User: The target is a DUF3806 domain-containing protein from Gammaproteobacteria: MRLLYLSLILLLTPLAQAAEPLRVDPITPLDQRFMDNATAELNSLAQIKTGRSFSGERERDLELLQLMLDRNLVDGDDTKLMQAMGIVMAQHLQKAHNLKWVIYVDNVGRSRALEVPFKEDFIFPVTQISSRAAVGADINVQAIYDKLEKEVAQIRKKIIVH

The starting minibinder is: EEEEEEEIEKLIEEIEDVLEMMRDELREFRKRISDGELTEEEIERMIRFLVRMFEKYIRLIAELMRAMQ

Advisor: Every structure and outcome here is computed rather than measured, with effects judged at the predicted interface.

User: What is your verdict on the binder changes phenylalanine 29 to lysine and phenylalanine 49 to tyrosine: help, hindrance or neither?

Advisor: A large predicted hindrance. Phe29, in the first helix, touches target Ile9, and Phe49, in the second, meets target Ser131 and Val135. With both replaced, no reliable placement emerges. Added polarity may spoil these contacts, but either change could be responsible.

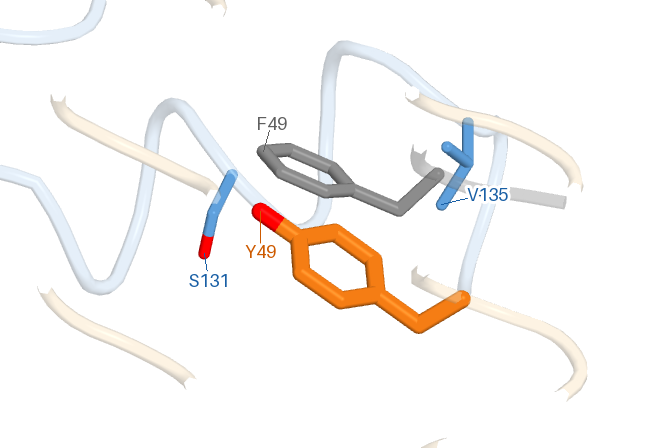
Phenylalanine 49 to tyrosine is shown by target Ser131 and Val135, with the old side chain gray, the new orange and the target blue. Only one of the repeated predictions is pictured each time, with dashes for its possible hydrogen bonds; the text goes by what most predictions agree on, which may be fewer bonds.

User: Is binding worse or better with arginine 23 to alanine?

Advisor: Much better, as modelled, and this becomes the template for further changes. Ala23 keeps contact with target Val108 and Gly109 but loses a hydrogen bond to target Arg110's backbone. Less bulk may let the first helix settle: binder Leu26 and Arg27 now reach Val108, and binder Glu20 hydrogen-bonds to target Gln83.

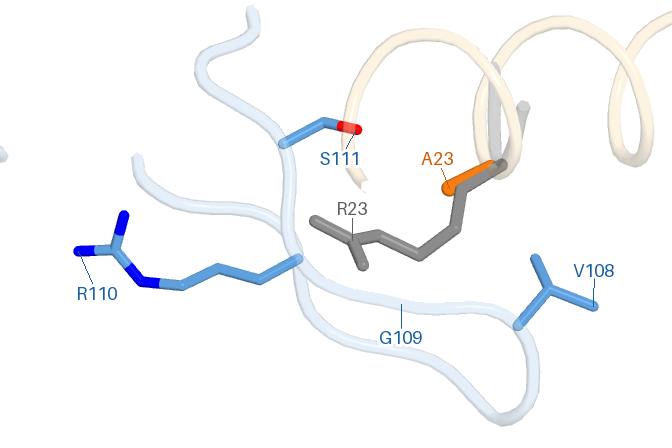
Arginine 23 to alanine appears by target Val108, Gly109 and Arg110.

User: Is glutamate 20 to glutamine worth pursuing?

Advisor: No, predicted binding is worse. Glutamine keeps the hydrogen bonds to target Gln83 and Arg112's backbone but loses the salt bridge to Arg112, suggesting the charge matters.

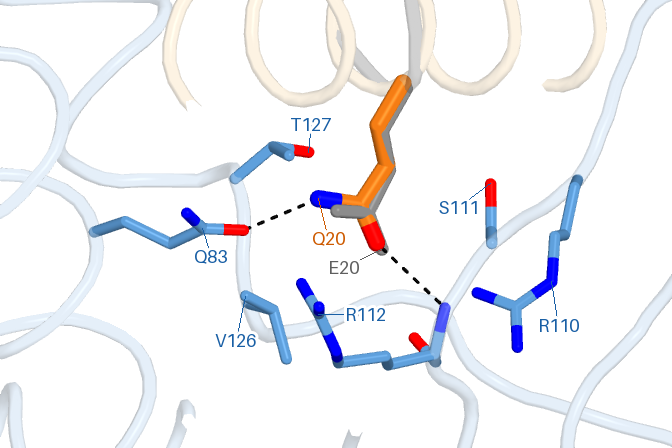
Glutamate 20 to glutamine appears by target Gln83 and Arg112.

User: Do glutamate 14 to aspartate and arginine 30 to glutamine help or hinder?

Advisor: They help in the prediction, giving the new template. Binder position 14 only grazes the target either way. Gln30 rests against target Ala16 and Gln17, giving up arginine's hydrogen bonds and salt bridge to target Asp106. The contacts don't explain the gain, and neither change can be credited alone.

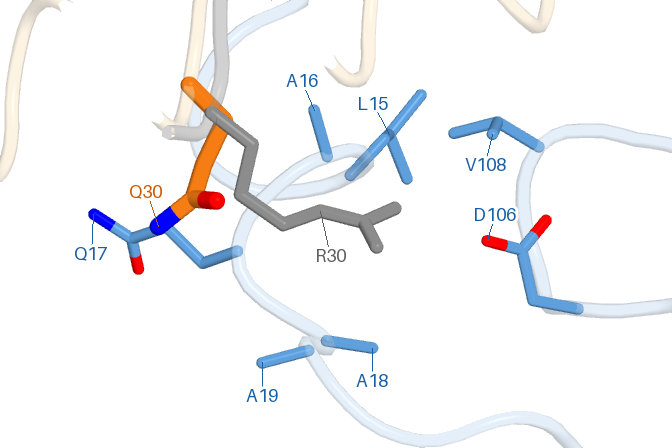
Arginine 30 to glutamine appears by target Ala16, Gln17 and Asp106.

User: Is methionine 21 to aspartate worse or better?

Advisor: Predicted binding is far worse. Met21 lies against target Thr127 and Ser130, whereas aspartate meets target Thr79 and the binder shifts. A short, charged side chain probably cannot replace methionine's nonpolar packing.

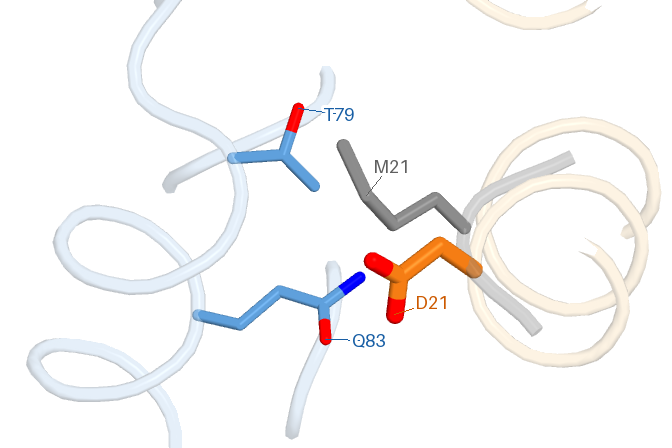
Methionine 21 to aspartate appears by target Thr79 and Gln83, with the old binder overlaid on the new pose.

User: Is a design with glutamate 20 to methionine and arginine 27 to alanine worth pursuing?

Advisor: No, expected binding falls sharply and the binder moves. Met20 loses the salt bridge to target Arg112. Ala27 loses the one to target Asp106, along with hydrogen bonds to target Gly109 and Ser111. Both losses plausibly contribute.

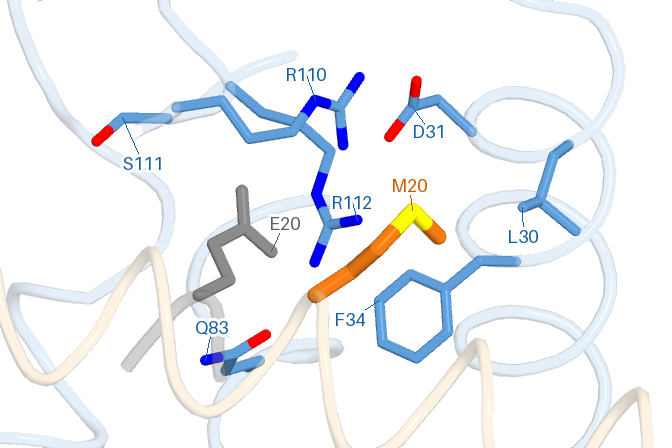
Glutamate 20 to methionine appears by target Leu30, Gln83 and Arg112.

User: What is your verdict on phenylalanine 29 to tyrosine?

Advisor: Neither help nor hindrance is predicted, so the template stays. The ring trades target Ile9 for Ala16, apparently accommodating the added hydroxyl.

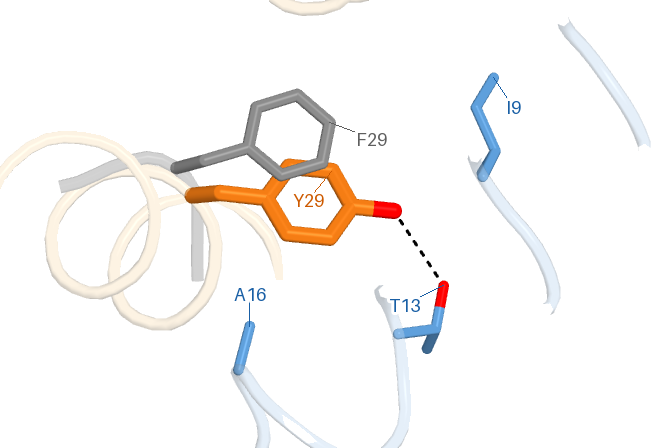
Phenylalanine 29 to tyrosine appears by target Ile9 and Ala16.

User: Is binding worse or better with leucine 50 to phenylalanine and arginine 52 to glutamate?

Advisor: About the same, as computed, so neither is kept. Both versions of position 50 just brush target Leu12. Glu52 loses arginine's hydrogen bonds to the backbone of target Ala134 and Val135, which seem dispensable.

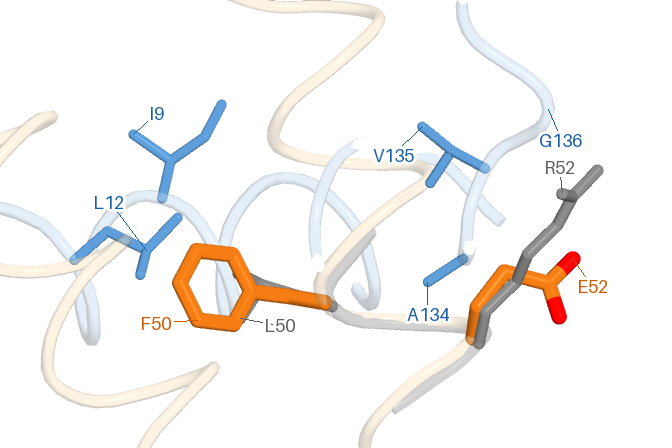
Leucine 50 to phenylalanine and arginine 52 to glutamate appear by target Leu12, Ala134 and Val135.

User: Are aspartate 17 to isoleucine and alanine 23 to proline worth pursuing together?

Advisor: No, modelled binding is worse and the pose shifts. Ile17 keeps target Phe34 but loses Thr79, Gln83 and the salt bridge to Arg112. Pro23 loses target Val108. Proline may distort the helix, though this design cannot separate the changes.

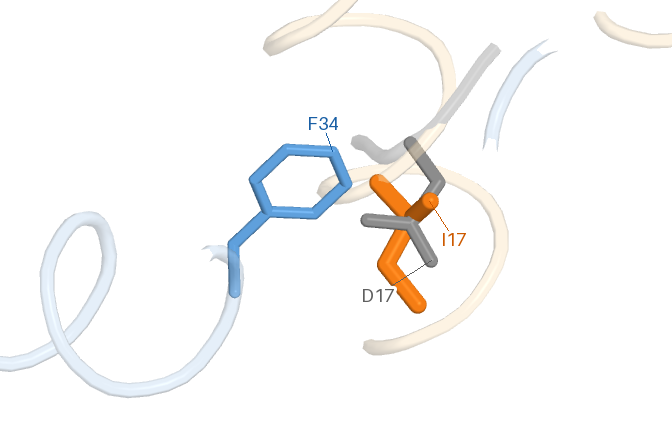
Aspartate 17 to isoleucine appears by target Phe34, with the old binder overlaid on the new pose.

User: Does glutamate 20 to glutamine help or hinder the current template?

Advisor: It is again a predicted hindrance. The hydrogen bonds survive while the salt bridge to target Arg112 disappears, strengthening the case for a negative charge.

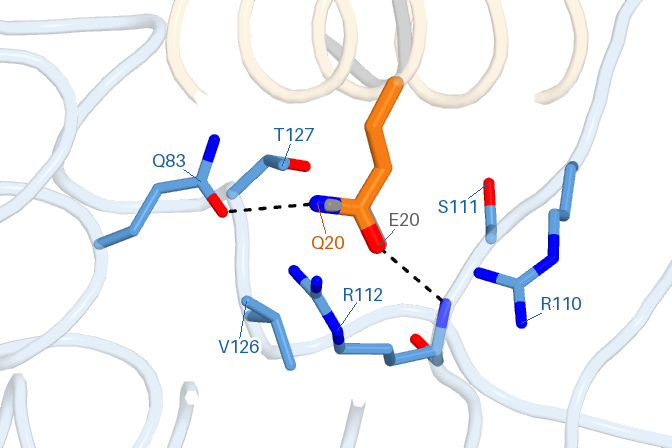
Glutamate 20 to glutamine appears by target Gln83, Ser111 and Arg112.

User: Is arginine 52 to lysine worse or better?

Advisor: Neither, in the prediction, and the template stands. Lysine still hydrogen-bonds to target Ala134's backbone, and releasing target Val135 seems to cost little.

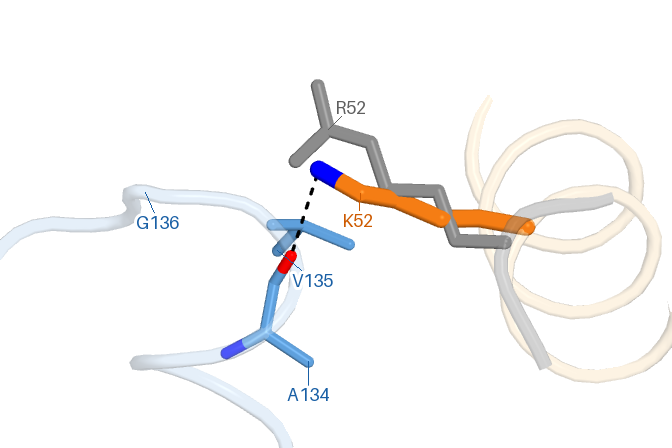
Arginine 52 to lysine appears by target Ala134 and Val135.

User: Are aspartate 24 to asparagine and leucine 50 to valine worth pursuing?

Advisor: Not for predicted binding, which holds level. Asn24 preserves the hydrogen bonds to target Ser111 and Thr127, so these may matter more than charge. Val50 gives up only a faint contact with target Leu12.

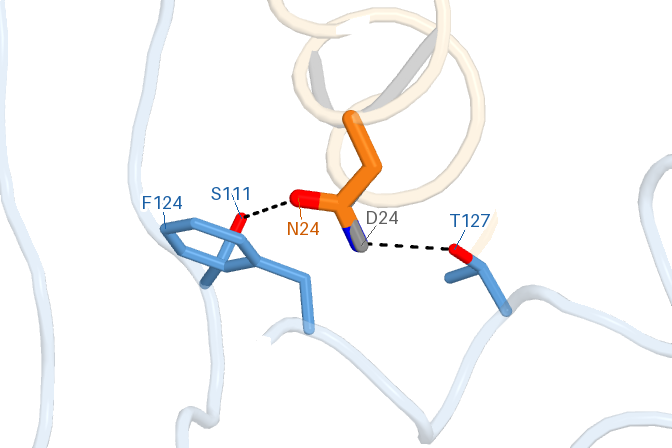
Aspartate 24 to asparagine appears by target Ser111, Phe124 and Thr127.

User: What is your verdict on glutamate 20 to histidine with isoleucine 47 to threonine?

Advisor: A large computed hindrance. His20 bonds to target Arg110's backbone, abandoning Gln83, Ser111, Arg112 and Thr127. Thr47 retains isoleucine's contact with target Tyr5, making position 20 the likelier cause, though it isn't isolated.

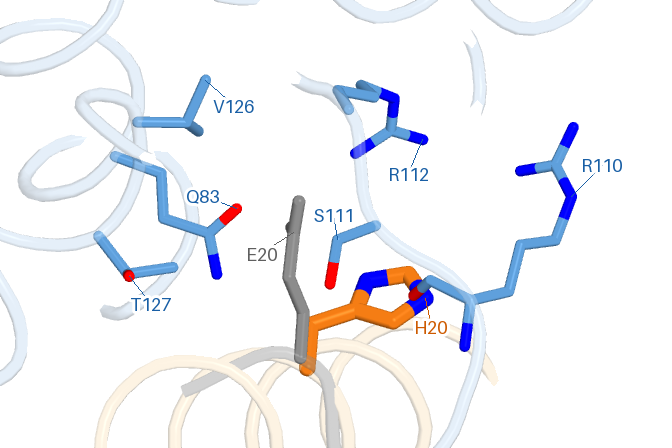
Glutamate 20 to histidine appears by target Gln83, Arg110 and Arg112.

User: Is binding worse or better with leucine 26 to arginine?

Advisor: Neither, as modelled, so Leu26 stays. The side chain swaps target Leu12 for Val108, perhaps because arginine's long stem can also pack against nonpolar groups.

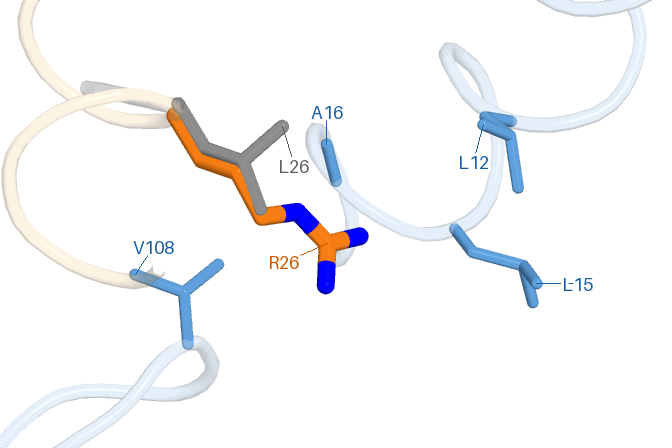
Leucine 26 to arginine appears by target Leu12 and Val108.

User: Is phenylalanine 49 to leucine worth pursuing?

Advisor: No, it is predicted to bind worse. Leucine keeps target Ser131 and Val135 but loses Ala134. The broader ring probably covers this stretch of target helix better.

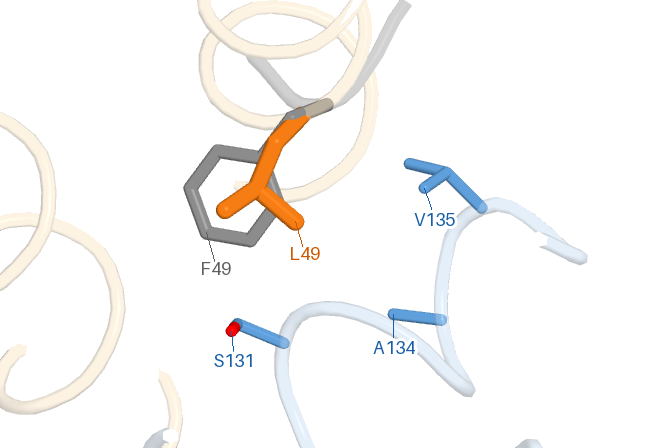
Phenylalanine 49 to leucine appears by target Ser131, Ala134 and Val135.

User: Do leucine 50 to isoleucine and arginine 52 to lysine help or hinder?

Advisor: Neither, by prediction, and the template remains. Ile50 slips away from target Leu12, while Lys52 touches target Ala134 without arginine's hydrogen bonds. Both positions again look tolerant.

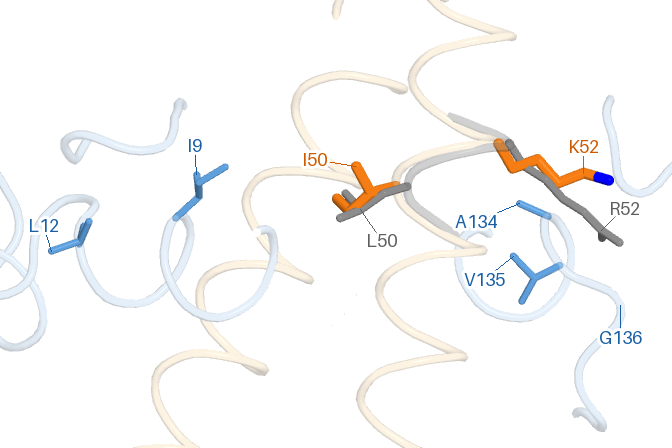
Leucine 50 to isoleucine and arginine 52 to lysine appear by target Leu12, Ala134 and Val135.

User: Is methionine 46 to leucine worse or better?

Advisor: Expected binding hardly moves, so Met46 stays. It has no consistent target contact, and leucine merely skims target Leu12.

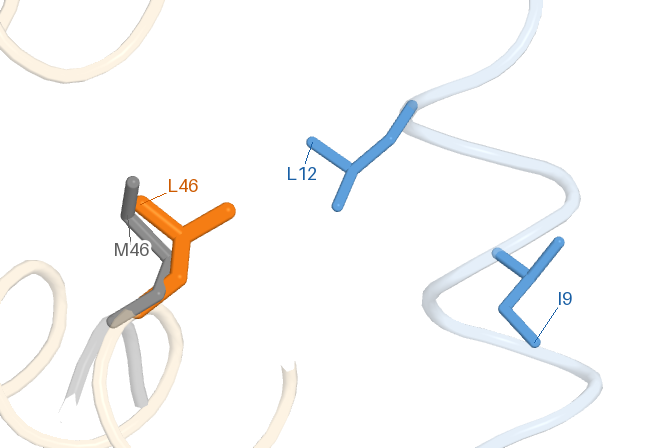
Methionine 46 to leucine appears by target Ile9 and Leu12.

User: Is arginine 45 to valine worth pursuing?

Advisor: Not for binding, which is predicted to stay similar. Neither side chain steadily touches the target, which probably explains the indifference.

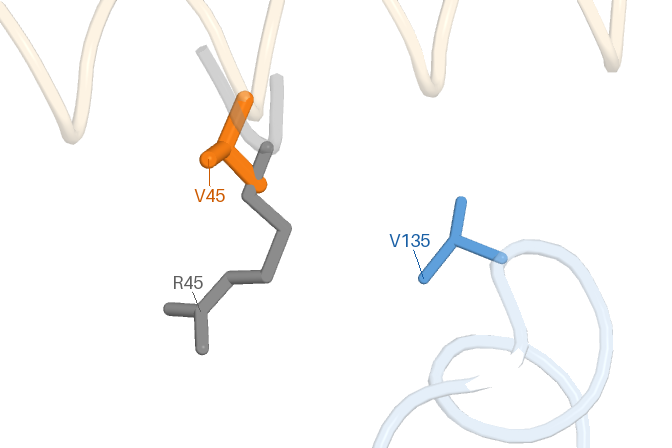
Arginine 45 to valine appears near target Val135.

User: What is your verdict on aspartate 17 to isoleucine alone?

Advisor: Neither help nor hindrance is predicted, so Asp17 stays. Isoleucine loses the salt bridge to target Arg112 but keeps Phe34, Thr79 and Gln83 and adds Lys80, perhaps compensating. This implicates binder Pro23, alone or in combination, in the earlier paired loss.

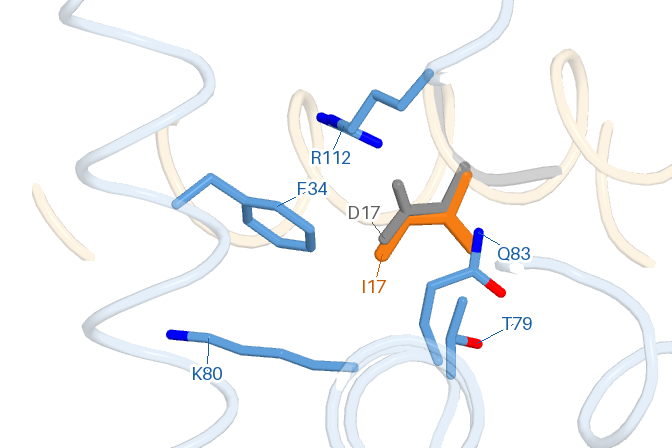
Aspartate 17 to isoleucine appears by target Phe34, Thr79, Lys80, Gln83 and Arg112.

User: Which design is best overall?

Advisor: The template carrying arginine 23 to alanine, glutamate 14 to aspartate and arginine 30 to glutamine. It has a confidently modelled interface and far better predicted binding than the start: EEEEEEEIEKLIEDIEDVLEMMADELREFQKRISDGELTEEEIERMIRFLVRMFEKYIRLIAELMRAMQ

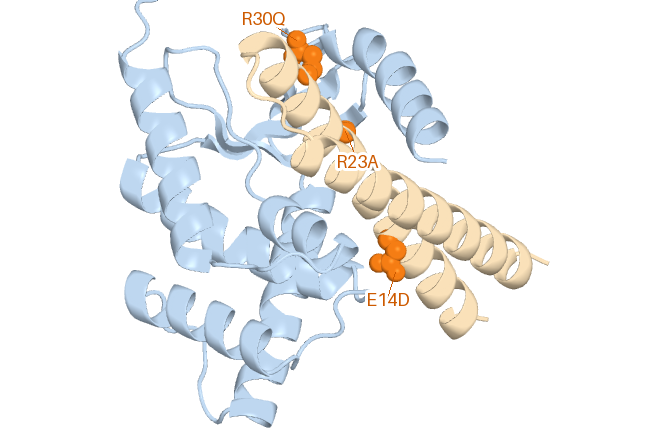
The final complex shows the target pale blue, the binder pale orange and the changed side chains as orange spheres.

User: What does this target want from a binder?

Advisor: The predictions favor a first helix with negatively charged Glu20 against target Arg112, nonpolar Met21 against target Thr127 and Ser130, and small Ala23 beside target Val108 and Gly109. Binder position 24 seems to need a hydrogen-bonding partner for target Ser111 and Thr127, charged or not. Binder Arg27, paired with target Asp106, looks worth keeping, though it is never changed alone, and binder Asp14 and Gln30 are favored as a pair. On the second helix, Phe49's ring suits target Ser131, Ala134 and Val135.

Binder positions 17, 26, 45, 46, 50 and 52 tolerate the substitutions tried, and 29 accepts tyrosine. The predictions argue against removing the charge at 20, placing aspartate at 21, arginine or probably proline at 23, or leucine at 49, and against combining Lys29 with Tyr49.